Fitting a nanobody to an NfeD-like domain

The chemical problem at this site is to cover a mixed surface, where valines, leucines, prolines and a tryptophan lie beside acidic side chains and exposed backbone. Burying nonpolar groups generally pays, while burying polar ones costs energy unless they find partners. The target is an NfeD-like C-terminal domain-containing protein from Actinomycetes, and the binder is a nanobody (VHH). Nothing here has been measured: the structures and all effects on binding are a model's predictions.

Target sequence: MNGDSSVVGRVGELVHATRGPDGPGEVRVRIRGGTEIYLAWSEEPLPPGTAVLVVGSRGARTVDVVPWSDLPGAH

Starting nanobody: QVQLVESGGGMVQPGGSLRLSCAASGFSEGYGVEHWVRRAPGKGPEWVSTIQKDVFAQYYADSVKGRFTISRDNAKNTLYLQMNSLKPEDTALYYCAKNYLSNFLYNFNRKYWGQGTQVTVSS

Predicted complex (target, then binder):
Amino acid sequence: MNGDSSVVGRVGELVHATRGPDGPGEVRVRIRGGTEIYLAWSEEPLPPGTAVLVVGSRGARTVDVVPWSDLPGAH
Amino acid sequence: QVQLVESGGGMVQPGGSLRLSCAASGFSEGYGVEHWVRRAPGKGPEWVSTIQKDVFAQYYADSVKGRFTISRDNAKNTLYLQMNSLKPEDTALYYCAKNYLSNFLYNFNRKYWGQGTQVTVSS
């Protein structure tokens, strides 16, 4: 019901750890014209620095995230 | 070592259907999420769909919702993407990807991708 649906499908990086069902972390997501921080929930605890995909929005700048892998490339 | 092999791509006409498979081999434990991602020529990667295997949650990008269905067969450790009502805009190299929490660490050092399977939708 809010404007946060535009963030679904975007990749971000956790700046604060998630605690699974015990509490949200924070994800930094690149949005048009800048970077936004959302509260982020995940099924399992995820540490800071984890690349994540936003798969849903709960409104009030709160999103659901899952771990994300970059596309294959040379390293 | 974990290996991912995508298959099932090909050429189809608009309105057609394809079923992509992603067979995984190797040992994996713990929480896992699996994705389909596509890359059209000259474009960046686009997320298509995600499944969280232990909570039976499936997620889709708006561009494919209602046309694509993600699923998996846990016994075969194989991820699927059923693609119906295909459009020329779906033409891309499709990759599967898996992320795992291994052995109680917060560490996702190993990101697993397949080689991709080409889907081409044209008349």
């Amino acid at each position: 019901m809010n404007g946060d649906s535009s963030v679904v499908g975007r990749v971000g990086e956790l700046v604060h750890a998630t605690r699974g069902p015990d509490g949200p972390g924070e994800v930094r997501v690149r949005i048009r014209g800048g970077t936004e921080i959302y509260l982020a929930w995940s099924e399992e605890p995820l540490p800071p620095g984890t690349a994540v995909l936003v798969v849903g929005s709960r409104g009030a700048r709160t999103v659901d995230v899952v771990p994300w892998s970059d596309l294959p490339g040379a390293h | 070592q974990v290996q991912l092999v995508e298959s099932g791509g090909g050429m189809v006409q608009p309105g057609g259907s394809l079923r992509l498979s992603c067979a995984a081999s190797g040992f994996s434990e713990g929480y896992g999420v699996e994705h389909w991602v596509r890359r059209a020529p000259g474009k960046g990667p686009e997320w298509v769909s995600t499944i969280q295997k232990d909570v039976f949650a499936q997620y889709y990008a708006d561009s494919v919702k209602g046309r694509f269905t993600i699923s998996r067969d846990n016994a075969k450790n194989t991820l699927y993407l059923q693609m119906n009502s295909l459009k020329p805009e779906d033409t891309a190299l499709y990759y599967c990807a898996k992320n795992y929490l291994s052995n109680f660490l917060y560490n996702f050092n190993r990101k697993y991708w397949g080689q991709g399977t080409q889907v081409t939708v044209s008349s």

Residues are numbered sequentially along each chain, not by an antibody scheme. In the starting model, all three binding loops (CDRs) touch the target, and the nanobody's framework meets target G9, L53, W68 and D70 to P72. Each round edits the running best, initially this design, and is compared with it. Residues belong to the binder unless identified as the target's.

Q: Round 1 makes T50I and Y59V in CDR2. T50 only grazes target L53, V55 and V66, while Y59 rests on target V55. How do two branched aliphatic side chains fare?

A: The pair is predicted to be deleterious and is dropped. The model cannot place this binder reliably, so no contacts explain the loss, and neither edit can be singled out.

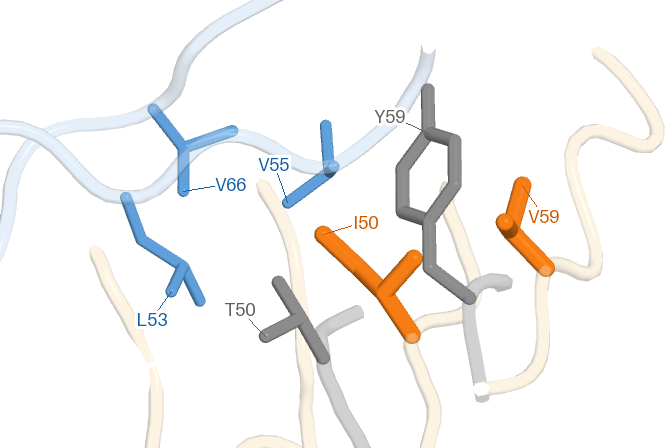
T50I and Y59V beside target L53, V55 and V66, with old side chains gray, new ones orange and target residues blue. These views use one predicted model apiece and draw its polar contacts as dashes; the description keeps to bonds found in a majority of the models.

Q: Round 2 pairs Y59L with Y106H. Y59 lies against target V55, and Y106, in CDR3, has no steady partner. What follows from replacing both tyrosines?

A: Predicted affinity is lower, and the start remains the running best. The pose is again too uncertain to interpret. Both rounds remove the ring at 59, which hints that it matters, though each carries a second edit.

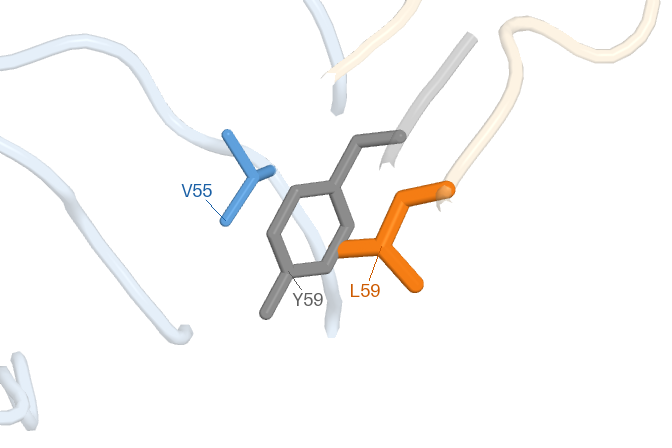
Y59L beside target V55.

Q: Round 3 tries Y31F and Y106I. Y31, in CDR1, leans on target E44, while Y106 makes no lasting contact. What is the effect?

A: The edits are predicted to be neutral and are not kept. F31 loses touch with the target, I106 reaches target P47, and binder D54 comes near the like-charged target E44. Small gains and losses may cancel.

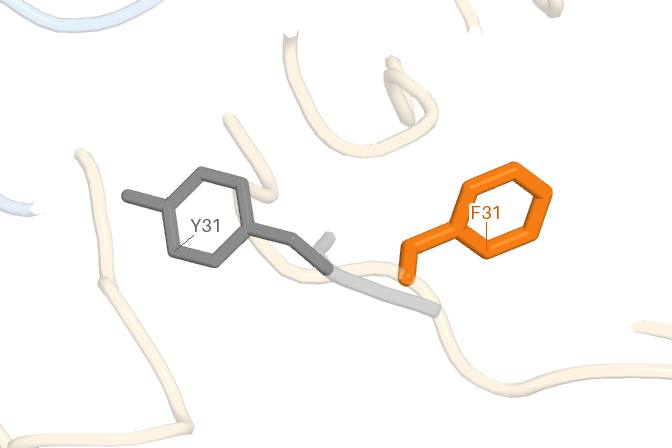
Y31F, with the old binder laid onto the new pose and no target residue close enough to draw.

Q: Round 4 makes Q52L in CDR2, where glutamine sits against target V66. How does a nonpolar side chain compare?

A: Predicted affinity is about the same, so Q52 stays. Leucine also meets target V66, suggesting that either side chain can supply this contact.

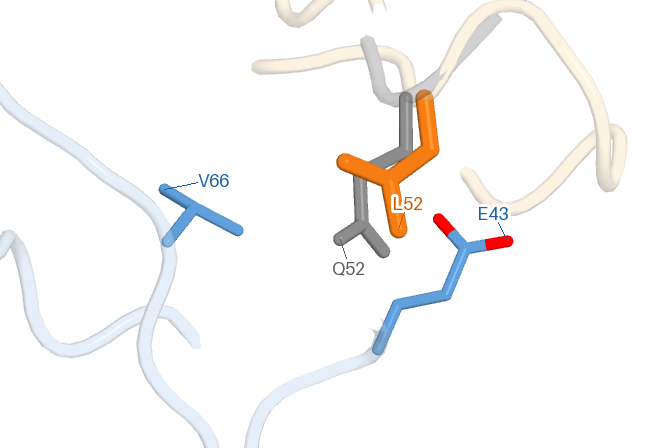
Q52L beside target E43 and V66.

Q: Round 5 combines Y31N and Y59F. These tyrosines touch target E44 and V55, respectively. What happens when one becomes an amide and the other loses its hydroxyl?

A: The combination is computed to be neutral and is set aside. N31 has no steady partner, while F59 still covers target V55. The contact at 31 seems dispensable, and a ring without a hydroxyl appears sufficient at 59.

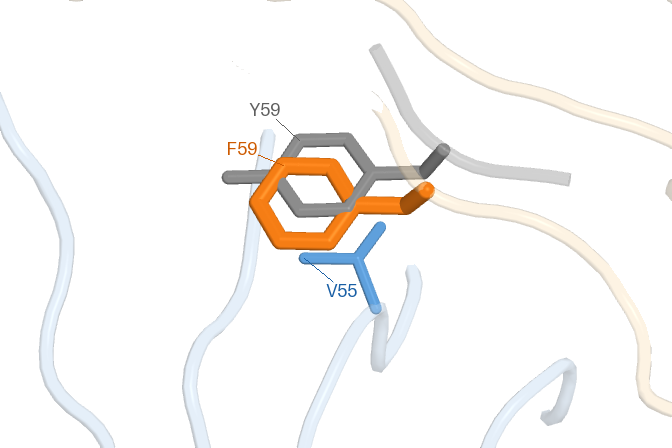
Y59F beside target V55.

Q: Round 6 introduces Y106P at a CDR3 position with no persistent target contact. Does restricting the backbone matter?

A: No real change in affinity is predicted, and Y106 is retained. Proline makes no steady contact either, so this position probably contributes little in the starting design.

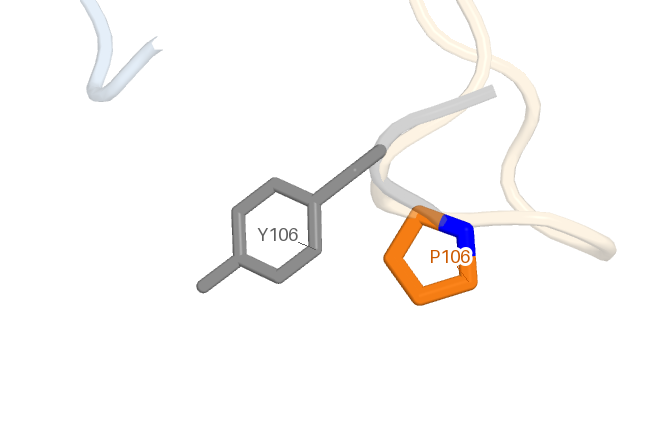
Y106P, with the old binder overlaid on the new pose and no target residue near enough to show.

Q: Round 7 makes Y31H and Y106W. Y31 contacts target E44, and Y106 is unengaged. What do different rings do?

A: They are predicted to be neutral, leaving the running best unchanged. H31 touches and hydrogen-bonds to target E44, W106 meets target P47, and binder W113 gains a hydrogen bond to target S69. Binder D54 also approaches target E44. That repulsion, or the cost of stripping water from polar groups, may offset the new bonds.

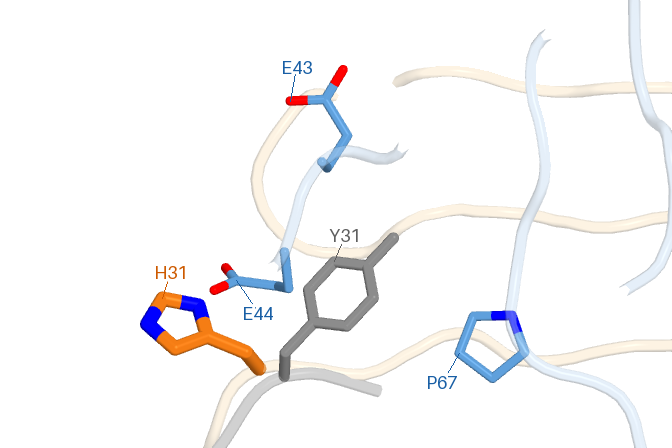
Y31H beside target E43, E44 and P67.

Q: Round 8 makes N99I in CDR3. The asparagine lies against target W68 and hydrogen-bonds to target S69. What comes of exchanging its amide for hydrocarbon?

A: The design is predicted to bind far more tightly and becomes the running best. I99 gives up the hydrogen bond but fits against target P67, W68 and S69. Its branched side chain probably buries the proline and tryptophan surfaces well enough to outweigh a bond that water could also supply.

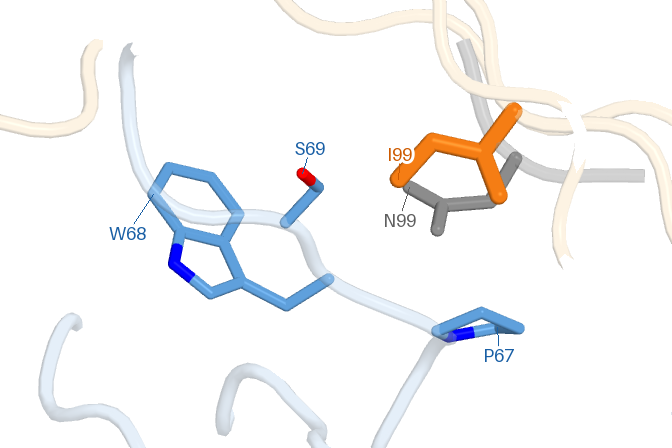
N99I beside target P67, W68 and S69.

Q: Round 9 repeats Q52L, now with I99 in place. Q52 still touches target V66. Does the new background change the answer?

A: Once more the edit is predicted to be neutral and is not adopted. Leucine keeps the contact with target V66 and apparently adds nothing to it.

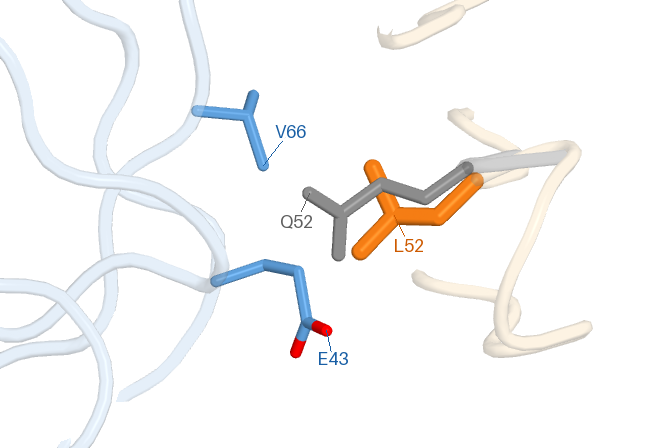
Q52L in the I99 background, beside target E43 and V66.

Q: Round 10 makes V55G in CDR2. The binder's V55 rests on target E43. What does removing the side chain do?

A: Computed affinity hardly moves, and the valine stays. Glycine loses the contact, which was probably worth little, as might be expected of a small hydrocarbon beside a charged residue.

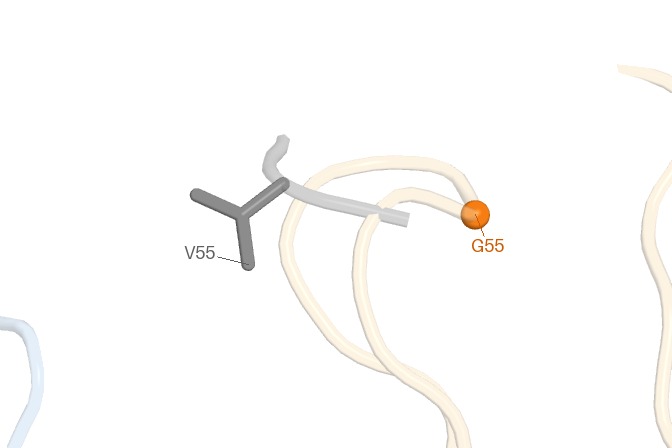
V55G, with the old binder laid onto the new pose and no target residue within drawing range.

Q: Round 11 tries I99Y. Isoleucine spans target P67, W68 and S69. How does a larger, aromatic side chain fare?

A: The edit is computed to be unfavorable, so I99 remains. Tyrosine touches target P67 and W68 but no longer target S69. Binder L101 loses target P67, while binder Y31 gains target E43. The ring may be too bulky to fit without shifting its neighbors.

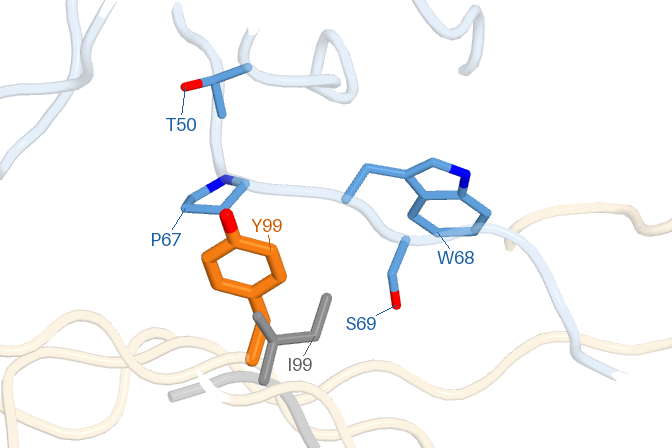
I99Y beside target T50, P67, W68 and S69.

Q: Round 12 joins Y59N with I99P. Y59 covers target V55, and I99 lies along target P67, W68 and S69. What is the result?

A: Together they are predicted to destabilize the complex greatly, and both are discarded. N59 still touches target V55 and hydrogen-bonds to its backbone. P99 keeps target P67 and W68 but loses target S69. Binder V33 also loses target P67, although binder V37 gains target L71. Proline may distort the base of CDR3, and losing the ring at 59 may add to the cost, but the effects cannot be separated.

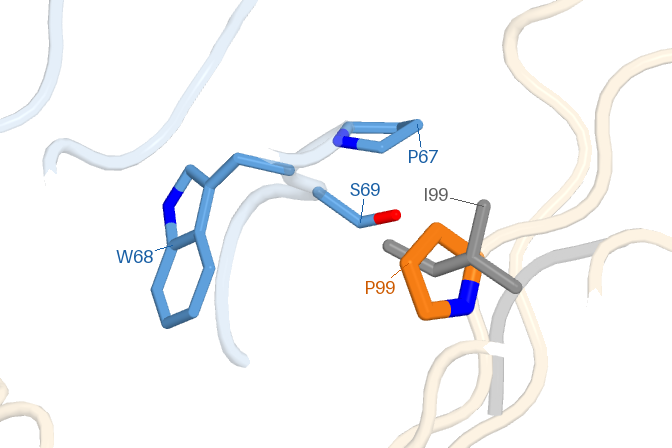
I99P beside target P67, W68 and S69.

Q: Round 13 makes Y106V and N107R. In the running best, Y106 now lies along target P45, L46 and P47 and hydrogen-bonds to the backbone of target P45. N107 just brushes target P47. How does the pair fare?

A: Predicted affinity is essentially unchanged, and neither edit is carried forward. V106 keeps only target P47, R107 finds no steady partner, and binder Y31 picks up target E43. The contacts do not explain why losing the tyrosine's interactions costs so little.

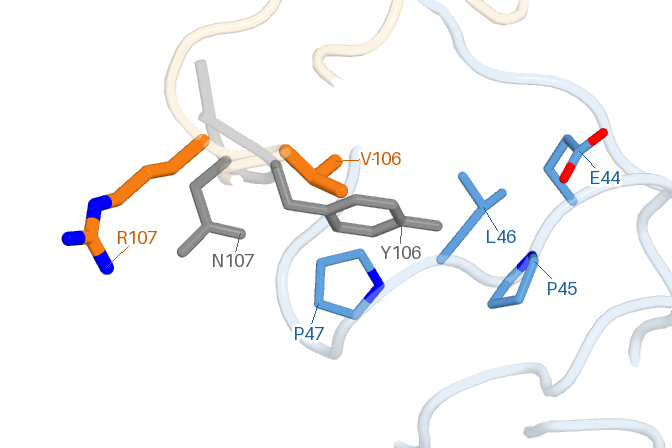
Y106V and N107R beside target E44, P45, L46 and P47.

Q: Round 14 makes L101S and K111H in CDR3. L101 touches target P67, and K111 touches target S69. What do serine and histidine do here?

A: The pair is predicted to be beneficial and joins I99 in the running best. S101 has no steady contact, while H111 both touches and hydrogen-bonds to target S69. Binder F108 settles onto target L46 and P67, whereas binder Y31 loses target E44 and binder W47 loses target W68. The smaller serine may make room for F108, and the new bond may help, but neither edit is tested alone.

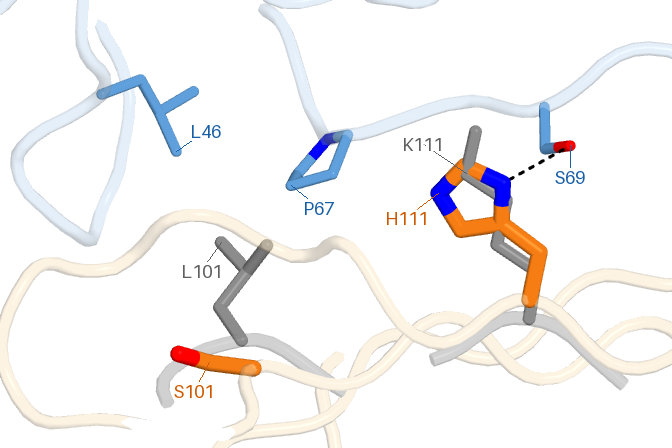
K111H and L101S beside target L46, P67 and S69.

Q: Round 15 combines Q52L and D54L in CDR2. Q52 now touches target E43 and V66 and hydrogen-bonds to target E44, while D54 sits near that same negative charge. What happens with two leucines?

A: This variant is predicted to bind more weakly and is dropped. L52 keeps target E43 and V66 but cannot form the hydrogen bond. L54 only skims target E44, which binder Y31 touches again. Losing the bond may outweigh relief of the repulsion. That would fit the neutral Q52L rounds, where glutamine had no such bond to lose, though D54L could also be responsible.

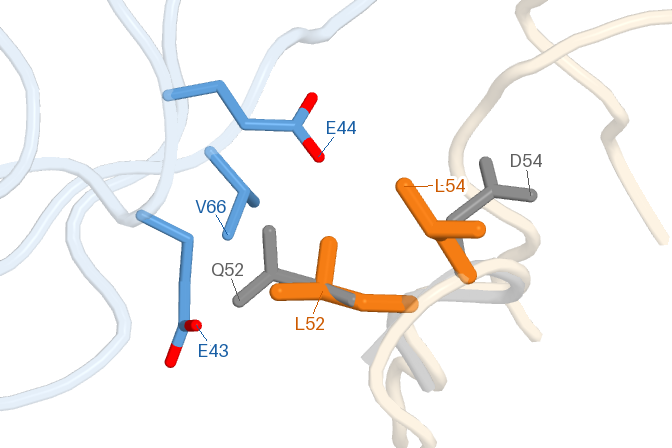
Q52L and D54L beside target E43, E44 and V66.

Q: Round 16 makes F108S in CDR3. The phenylalanine lies against target E44, L46 and P67. What does a small polar residue do in its place?

A: The edit is predicted to destabilize the complex, so F108 is kept. Serine makes no lasting contact, and binder Y106 loses target P45, although binder W47 regains target W68. The ring likely covers a nonpolar patch and helps position the neighboring loop.

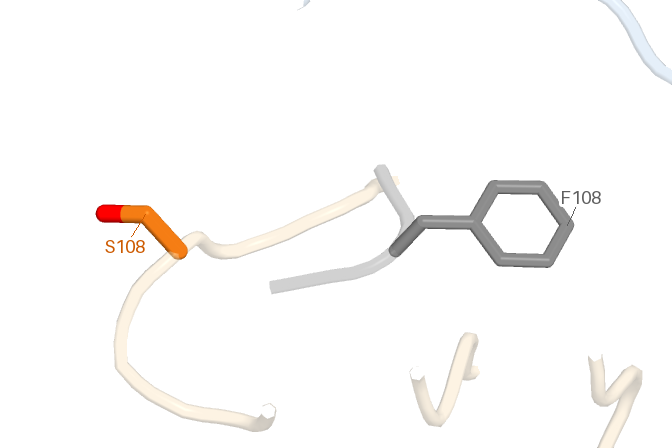
F108S, with the old binder overlaid on the new pose and no target residue close enough to show.

The best design overall comes from round 14 and carries N99I, L101S and K111H. It is predicted to bind far more tightly than the start, though its interface is modelled with only moderate confidence.

Final nanobody: QVQLVESGGGMVQPGGSLRLSCAASGFSEGYGVEHWVRRAPGKGPEWVSTIQKDVFAQYYADSVKGRFTISRDNAKNTLYLQMNSLKPEDTALYYCAKIYSSNFLYNFNRHYWGQGTQVTVSS

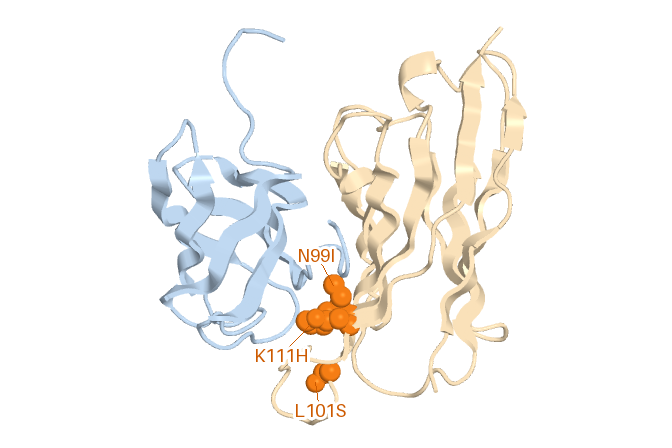
The whole final complex, with the target pale blue, the binder pale orange and side chains that differ from the start as orange spheres.

Against this target, the predictions favor close nonpolar packing around target V66, P67 and W68. The clearest preferences are for isoleucine at binder position 99, over asparagine or tyrosine, and for phenylalanine over serine at 108, where the ring bridges target L46 and P67. A small serine at 101 and a histidine at 111, bonded to target S69, are favored as a pair. More tentatively, they favor an aromatic ring at 59 over target V55 and a hydrogen-bonding side chain at 52 facing target E44.

Around this core, binder H35 and W113 bond to the backbone of target P67 and D70, respectively, while binder V33, V37, P45, W47 and Y95 cover further nonpolar surface. None of these is edited, so their importance is inferred from the modelled contacts. Binder positions 31, 55, 106 and 107 appear tolerant in the backgrounds tried. The predictions argue against tyrosine at 99 or a small polar residue at 108 and, from paired edits only, against proline at 99, a nonaromatic residue at 59, or leucines at both 52 and 54.